The target is a PIN domain-containing protein from Thermodesulfobacteriales, and the sequence used here may be just one domain of it. The binding site combines two stretches of helix and loop. One runs from an arginine through hydrophobic residues to an exposed aspartate and a phenylalanine, and the other places valines, a tyrosine and a proline near a glutamate and lysines.

Target sequence: MKSLVVVDTNVIIRYLIGDHPEHFEKARTFWEQVKLGKVQAFIPESVLAETVYVLLKVYGVPKEKAVEKLSQLLDYKGLEGELAVYREALVLFGARKVDIVDAIVLAWGNVKGYRPFSFDRDVARN

Starting binder, a 113-residue nanobody: EVQLVESGGGVVQPGGSLRLSCVASRITSRLITMAWYRQTPGNQRDWLATITSAGRTSYADSVKGRFTVSRDNAKNTVYLQMNSLRPEDTALYYCRDYFYDYWGQGTLVTVSS

Structure prediction before any mutation:
Amino acid sequence: MKSLVVVDTNVIIRYLIGDHPEHFEKARTFWEQVKLGKVQAFIPESVLAETVYVLLKVYGVPKEKAVEKLSQLLDYKGLEGELAVYREALVLFGARKVDIVDAIVLAWGNVKGYRPFSFDRDVARN
Amino acid sequence: EVQLVESGGGVVQPGGSLRLSCVASRITSRLITMAWYRQTPGNQRDWLATITSAGRTSYADSVKGRFTVSRDNAKNTVYLQMNSLRPEDTALYYCRDYFYDYWGQGTLVTVSS
């Protein structure tokens, strides 16, 4: 894992939305290499959550489309980390009336067997 | 589901101009980044130009200086002004909603003498 690249939110947003032409070309080149497994990348959990927020709140992307696009990104060959947790979080986020942070808490429980402890009724119930 | 309809294609002499329009309807989310592509028979669609919701543009080298993309957000319409047309610009021209990956059916431009 020597050449692992840690990405920030804008590296994802510029690629998916394409609304910054100069940054888009750099982001596209980077993500195409990650897709093929030529470059290894890591998306911090906080960056995943912020990306969901930006897509929904800043760009008005419907929840279902945000889940679809991010799930496709998570299938890129060069992505590293707790991807099973991220995929489960996106499934839960898309299927339930929970925010992405709550979905991540639930996903850790579902994937790793950890017991959630939360004051949120929607998290505690599941 | 967004529907994109291109228009304005036709037959024009070399050196001529055309203005293409792309009208978006059935919009459930706002249009963000829109693009123009063209395709010749037997080839992949080639990217030509991109315009963001804020009006920032970018162009392929093959059309830079000759083509101008613009948009009217109130009308949900994107335009491609094509000047100094050449025979190699003959193609089917497509409008694309980049993020949602919706495509129009295309409008034909023929440049011939």
């Amino acid at each position: 894992m020597k050449s692992l690249v840690v990405v920030d939110t804008n590296v994802i947003i510029r690629y998916l939305i394409g609304d910054h032409p100069e940054h888009f070309e750099k982001a596209r080149t980077f993500w195409e290499q990650v897709k093929l497994g030529k470059v290894q990348a890591f998306i911090p959990e906080s960056v995943l959550a912020e990306t969901v927020y930006v897509l929904l709140k800043v760009y008005g992307v419907p929840k279902e489309k945000a889940v679809e696009k991010l799930s496709q990104l998570l299938d890129y060959k060069g992505l590293e980390g707790e991807l099973a947790v991220y995929r489960e979080a996106l499934v839960l986020f898309g299927a339930r009336k929970v925010d992405i942070v709550d979905a991540i808490v639930l996903a850790w429980g579902n994937v790793k067997g950890y017991r959630p402890f939360s004051f949120d009724r929607d998290v505690a119930r599941n | 589901e967004v529907q994109l309809v291109e228009s304005g294609g036709g037959v024009v002499q070399p050196g001529g101009s055309l203005r293409l329009s792309c009208v978006a309807s059935r919009i459930t989310s706002r249009l963000i980044t829109m693009a123009w592509y063209r395709q010749t028979p037997g080839n992949q669609r080639d990217w030509l130009a991109t315009i963001t919701s804020a009006g920032r543009t970018s162009y392929a080298d093959s059309v830079k200086g000759r083509f101008t993309v613009s948009r009217d957000n109130a009308k949900n319409t994107v335009y491609l002004q094509m000047n100094s047309l050449r025979p190699e610009d003959t193609a089917l021209y497509y409008c694309r909603d980049y993020f949602y990956d919706y495509w129009g059916q295309g409008t034909l431009v023929t440049v011939s003498s």

Residues are numbered sequentially along each chain, not by an antibody scheme. Every structure here is a prediction, and every effect on binding is computed from those models rather than measured. Each variant is made from, and compared with, the best design so far, called the template.

At the start, the binder's CDR1 lies across the target's Ile17, Gly18, Val58, Tyr59 and Pro62, while CDR2 touches Asp19 and Pro21. CDR3 brings the aromatic rings of Tyr98, Phe99 and Tyr100 against both stretches.

## Variant 1: S58N and Y98H

With S58N in CDR2 and Y98H in CDR3, the modelled interaction gets weaker. In the template, binder Ser58 rests on the target's Pro21, while binder Tyr98 hydrogen-bonds to the backbone of Tyr15 and lies against Ile17, Gly18 and Phe24. The variant has no reliable pose, so its contacts cannot tell us which mutation matters.

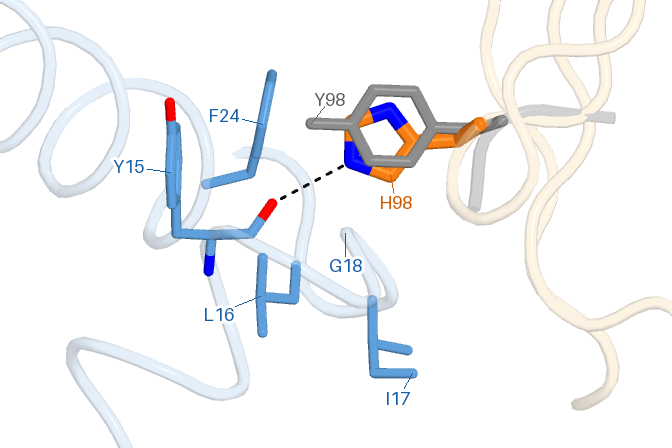
Y98H, with the old side chain in gray, the new one in orange, and target residues including Tyr15, Ile17 and Phe24 in blue. In every panel, a dashed line is a polar contact in that particular model; the discussion ignores those that don't recur across predictions.

## Variant 2: S29G and T33S

The CDR1 pair S29G and T33S is predicted to weaken binding greatly. Binder Ser29 normally touches the target's Pro62, and Thr33 hydrogen-bonds to the Ile17 backbone beside Gly18. Serine keeps that hydroxyl, whereas glycine removes a side chain and may loosen the loop, but no trustworthy complex emerges to test this idea.

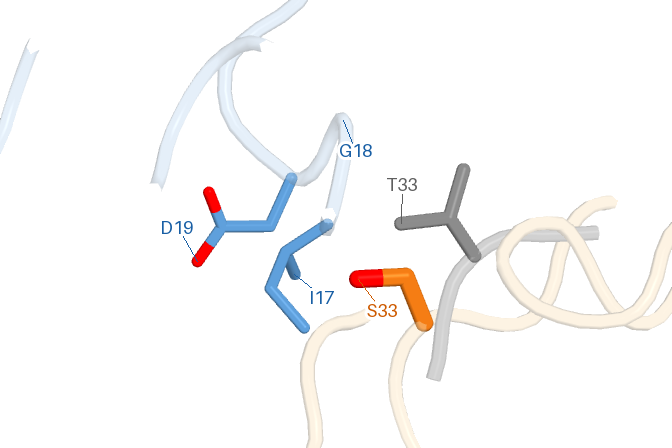
T33S beside the target's Ile17, Gly18 and Asp19.

## Variant 3: R30K and Y98A

Predicted affinity decreases sharply with R30K and Y98A, and the binder's placement becomes uncertain. In the template, its Arg30 hydrogen-bonds to the backbone of target Val58 and leans on Tyr59. Lysine keeps the charge with fewer hydrogen-bond donors. Alanine at 98 discards both the ring and its polar group, plausibly the greater loss.

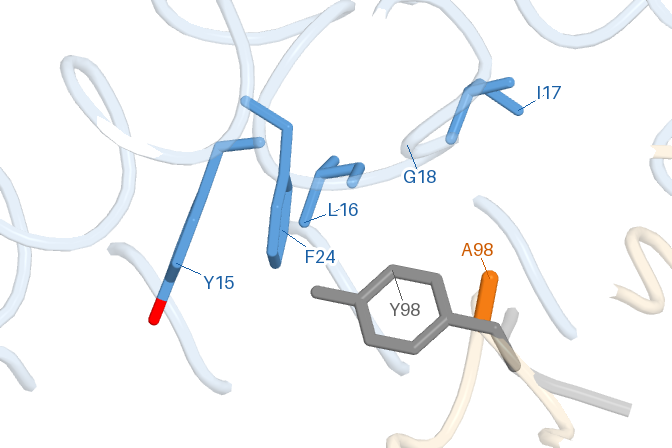
Y98A near the target's Tyr15, Ile17, Gly18 and Phe24.

## Variant 4: T33K and T57N

Combining T33K with T57N in CDR2 gives a design far inferior by the score, with no dependable pose. Binder Thr57 has no steady target contact to lose, so suspicion falls on position 33. A long, charged lysine probably fits poorly where a small hydroxyl meets the backbone of target Ile17.

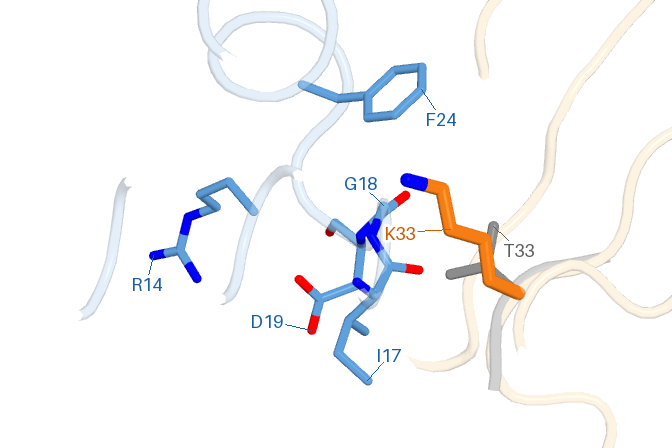
T33K, overlaid on the template's pose, with the target's Arg14, Ile17, Gly18, Asp19 and Phe24.

## Variant 5: T33S and A54P

When T33S is paired with A54P in CDR2, the modelled interaction gets stronger. Binder Ser33 retains the hydrogen bond to the target's Ile17 backbone and now nestles against Ile17 rather than Gly18. Where Ala54 made no steady contact, Pro54 sits on target Val58 and Tyr59. Its nonpolar ring suits that surface and may also stiffen the loop.

Other binder residues adjust. Arg30 gives up the target's Val58 and Tyr59 for Gly60, Ile32 trades Ile17 for Val61, and framework Trp47 reaches Pro21. T33S also appeared in variant 2, so its partner evidently matters. Both mutations enter the template.

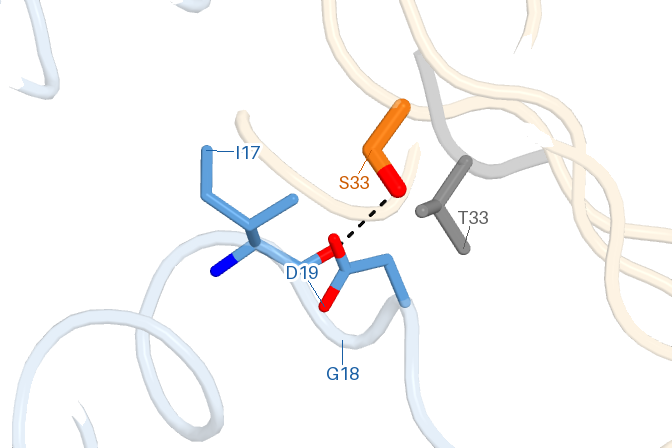
T33S with the target's Ile17, Gly18 and Asp19.

## Variant 6: P54A and Y100L

P54A with Y100L makes predicted affinity decrease steeply, leaving no convincing complex. The reversion removes the proline ring from target Val58 and Tyr59. Leucine replaces the binder's Tyr100, whose flat ring lies along target Lys65. Either loss of packing could be responsible.

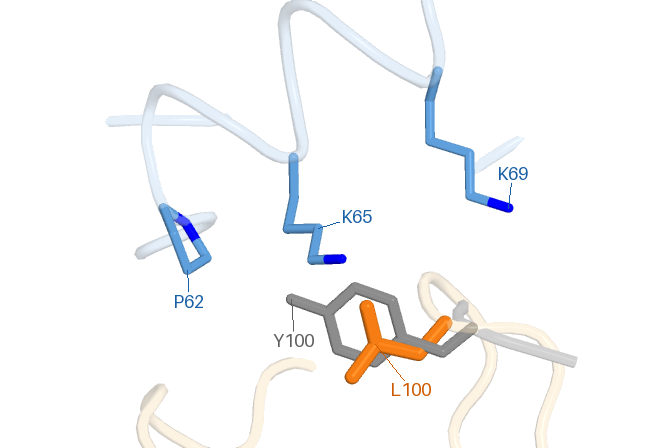
Y100L near the target's Pro62, Lys65 and Lys69.

## Variant 7: I32M and S53D

Next come I32M in CDR1 and S53D in CDR2, together predicted to weaken binding severely. The template's Ile32 fits against target Tyr59 and Val61, and its Ser53 hydrogen-bonds to the Tyr59 backbone. The new pose is unresolved, but methionine is more flexible than isoleucine, and aspartate cannot ordinarily donate a hydrogen bond as serine can.

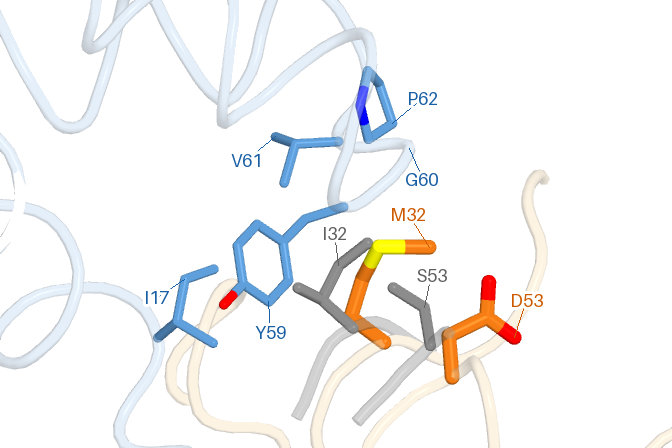
I32M and S53D by the target's Ile17, Tyr59, Gly60, Val61 and Pro62.

## Variant 8: S29V and S58N

The variant carrying S29V and S58N is markedly inferior by the score. In this template, binder Ser58 hydrogen-bonds to the backbone of target Asp19 as well as touching Pro21, and Ser29 meets Pro62. Asparagine can also hydrogen-bond, and valine could pack against proline, so chemistry offers no obvious explanation. Nor does the model, which cannot place the binder with confidence.

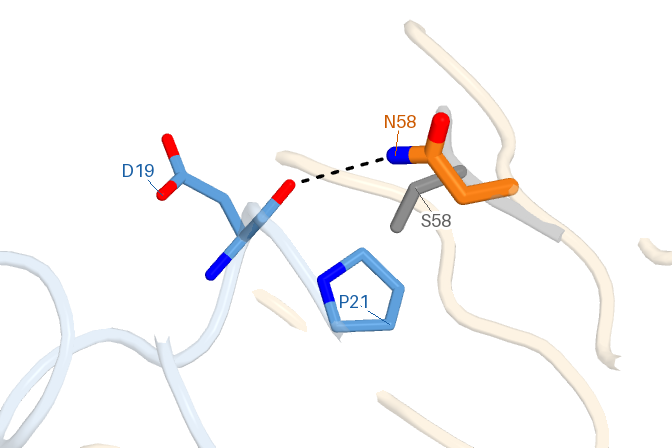
S58N beside the target's Asp19 and Pro21.

## Variant 9: R56H and F99W

With R56H in CDR2 and F99W in CDR3, the modelled interaction gets much weaker. Binder Arg56 forms a salt bridge with target Asp19, despite the like charge of nearby Arg14, whereas His56 makes no steady contact. Trp99 keeps phenylalanine's packing on target Leu16, Ile17, Val61 and Lys69, plus its backbone hydrogen bond to Lys69, and adds Leu55 and Lys65.

Meanwhile, binder Ile32 loses target Tyr59, and Ser58 loses its bond to Asp19. These losses and the missing salt bridge seem to outweigh whatever the larger ring adds.

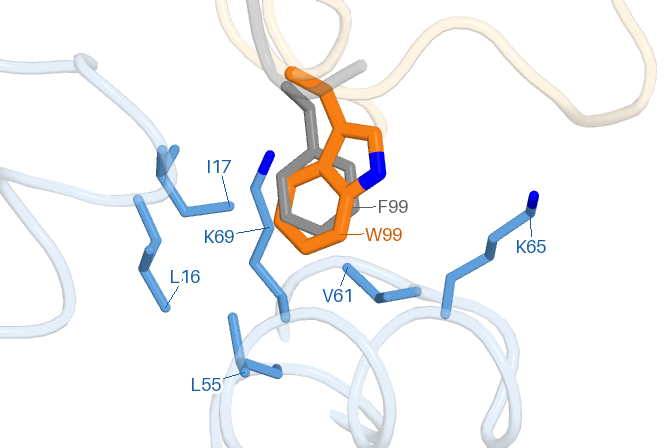
F99W among the target's Leu16, Ile17, Leu55, Val61, Lys65 and Lys69.

## Variant 10: P54A and R56K

Predicted affinity decreases heavily under P54A and R56K, and no credible pose remains. Lysine preserves the binder's positive charge near target Asp19, though not arginine's reach or geometry. The proline's packing on target Val58 and Tyr59 is removed too, so this is no clean test of lysine.

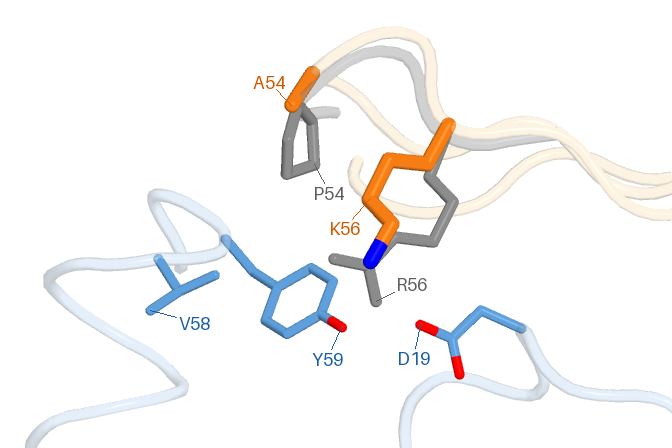
R56K and P54A, overlaid on the template's pose, with the target's Asp19, Val58 and Tyr59.

## Variant 11: I32W and T52A

I32W plus T52A in CDR2 is far inferior by the score. Tryptophan may be too bulky for the space that binder Ile32 fills against target Tyr59 and Val61. Alanine shortens Thr52, which spans the target's Asp19 and Tyr59. With the docking uncertain, crowding and lost packing both remain conjectures.

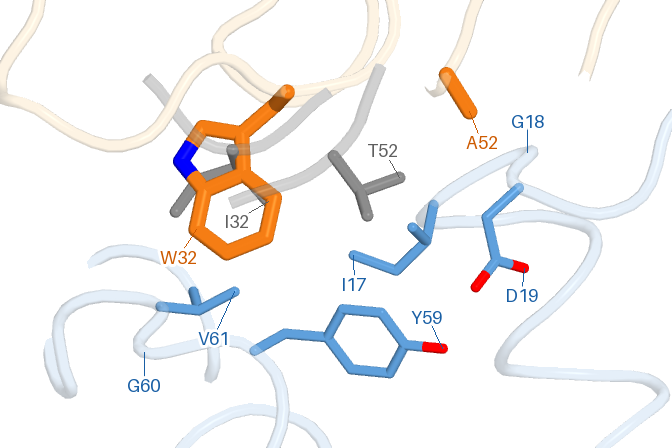
I32W and T52A near the target's Ile17, Asp19, Tyr59 and Val61.

## Variant 12: S33N and Y98H

Introducing S33N and Y98H is predicted to weaken binding drastically, and the binder finds no settled position. Both mutations alter its hydrogen bonds to the target backbone, at Ile17 and Tyr15 respectively. Asparagine may be too large for the close approach that Ser33 makes, although the histidine's effect cannot be separated out.

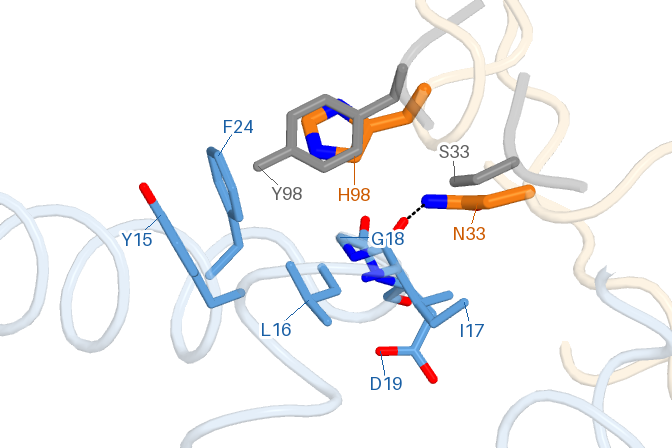
Y98H and S33N along the target's Tyr15 to Asp19 and Phe24.

## Variant 13: I32T and R56P

The modelled interaction gets far weaker with I32T and R56P, again without a believable pose. Threonine makes the binder's contact with target Tyr59 and Val61 smaller and more polar. Proline cannot form the salt bridge to Asp19 and constrains the CDR2 backbone. Either change could account for the result.

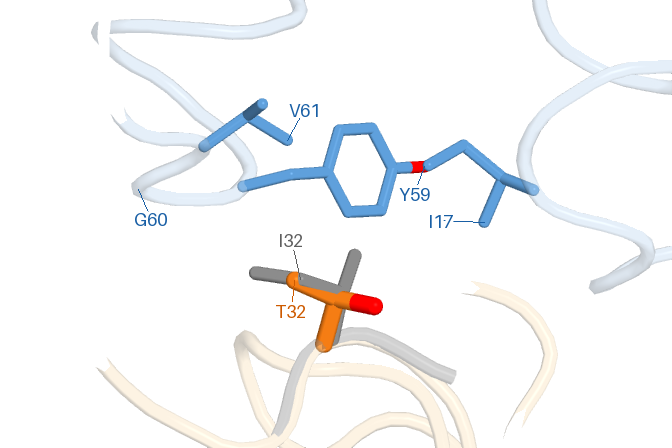
I32T, overlaid on the template's pose, with the target's Ile17, Tyr59, Gly60 and Val61.

## Variant 14: S29R and S33D

For S29R with S33D, predicted affinity decreases greatly and the complex is poorly defined. Arginine replaces the binder's small contact with target Pro62. Aspartate puts a negative charge against hydrophobic Ile17, near Asp19, and removes the hydroxyl that bonded to the backbone, making it the likelier cause.

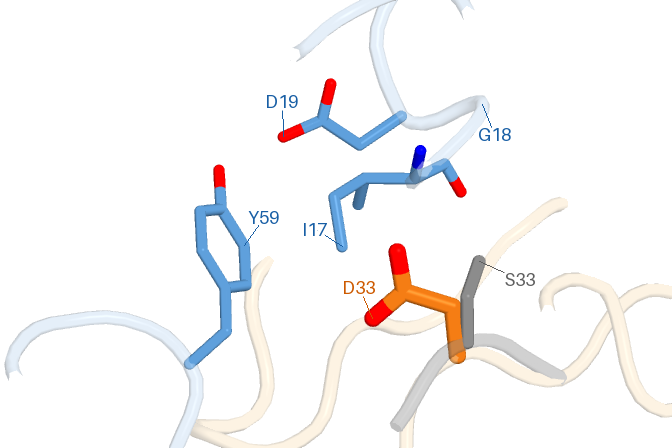
S33D, overlaid on the template's pose, with the target's Ile17, Gly18, Asp19 and Tyr59.

## Variant 15: R30K and F99W

R30K combined with F99W is inferior by the score. Binder Lys30 only grazes target Gly60, where arginine packed, and Trp99 again extends to Leu55 and Lys65. The binder's Arg96 gains contact with target Phe24 and a salt bridge to Glu25, but approaches the like charge of Arg28.

Binder Arg56 moves away from target Arg14, while Ser29 loses Pro62 and Ile32 loses Tyr59. That last loss occurs in both Trp99 variants, suggesting that the bigger ring displaces CDR1.

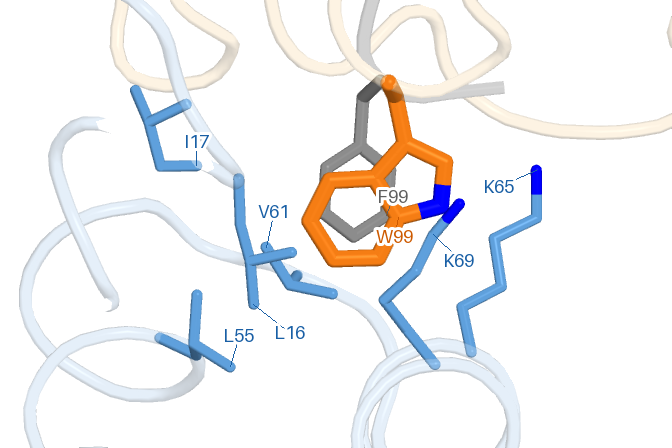
F99W with the target's Leu16, Ile17, Leu55, Val61, Lys65 and Lys69.

## Variant 16: S29R and Y59V

S29R and Y59V, the latter in the binder's CDR2, leave predicted affinity essentially unchanged. Arg29 gives up the contact with target Pro62, and Val59 loses the tyrosine's faint touch on Pro21, while binder Phe99 picks up Lys65. The tolerance of Arg29 here supports blaming Asp33 in variant 14. The template stays as it is.

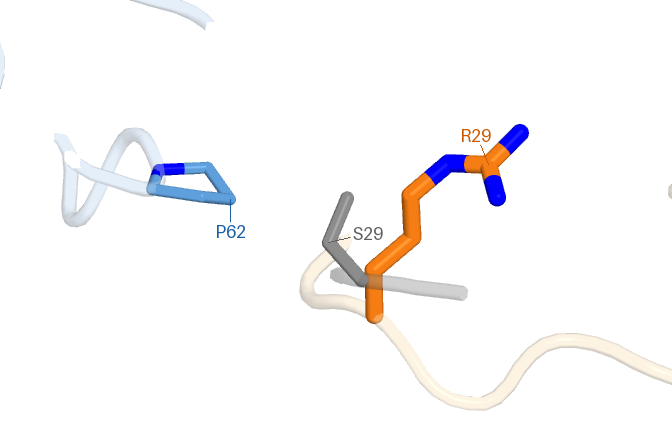
S29R near the target's Pro62.

## Variant 17: M34V and S58N

Together, M34V in CDR1 and S58N are predicted to strengthen binding. Neither methionine nor valine at binder position 34 steadily touches the target. Asn58 repeats serine's contacts with the target's Asp19 backbone and Pro21, and binder Arg30 lets go of Gly60.

The contacts do not explain the gain. Valine might help indirectly by supporting CDR1, particularly since S58N accompanied losses in variants 1 and 8. Both mutations are carried forward.

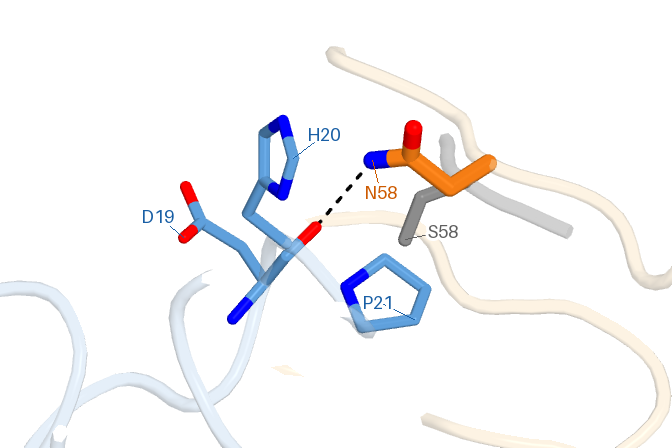
S58N with the target's Asp19, His20 and Pro21.

## Variant 18: S29Y and Y98H

With S29Y and Y98H, predicted affinity increases. Binder Ser29 now only brushes target Pro62, but Tyr29 lies across Pro62, Glu64 and Lys65 and hydrogen-bonds to Glu64. His98 loses Leu16 yet keeps the bond to the target's Tyr15 backbone and the packing on Ile17, Gly18 and Phe24. Binder Thr50 also gains target Asp19, and Asn58 gains His20.

Tyr29, with a ring for packing and a hydroxyl for the glutamate, is the likelier source of the gain, since Y98H accompanied losses in variants 1 and 12. Both mutations are kept.

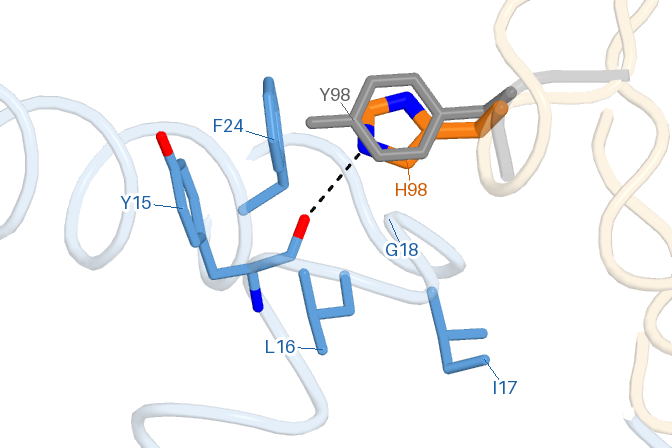
Y98H with the target's Tyr15, Leu16, Ile17, Gly18 and Phe24.

## The resulting design

Variant 18 is the best design overall, carrying S29Y, T33S, M34V, A54P, S58N and Y98H. It is far superior to the start by the score, though its predicted interface is only moderately confident.

Final sequence: EVQLVESGGGVVQPGGSLRLSCVASRITYRLISVAWYRQTPGNQRDWLATITSPGRTNYADSVKGRFTVSRDNAKNTVYLQMNSLRPEDTALYYCRDHFYDYWGQGTLVTVSS

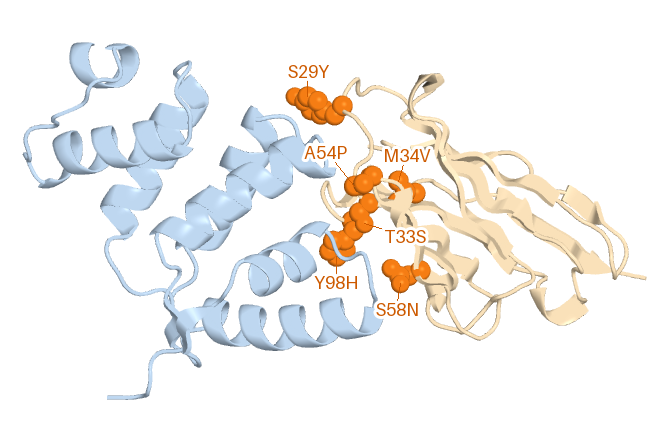
The final complex, with the target pale blue, the binder pale orange, and side chains that differ from the start as orange spheres.

## What the target asks of a binder

Mutations always came in pairs, so preferences at single positions are inferences. The predictions favor nonpolar packing on the target's Leu16, Val58, Tyr59 and Val61, supplied by the binder's Ile32, Pro54 and Phe99. They also favor hydrogen bonds to exposed target backbone: a small hydroxyl at binder 33 for Ile17, serine at 53 for Tyr59, serine or asparagine at 58 for Asp19, and tyrosine or histidine at 98 for Tyr15.

Around this core, the preferred models have binder Arg56 pairing with target Asp19, Thr52 spanning Asp19 and Tyr59, Tyr29 reaching Glu64, and Tyr100 lying along Lys65. The predictions argue against larger or charged residues at binder 33, tryptophan at 99, loss of the ring at 98, and replacement of Ile32, Pro54 or Arg56.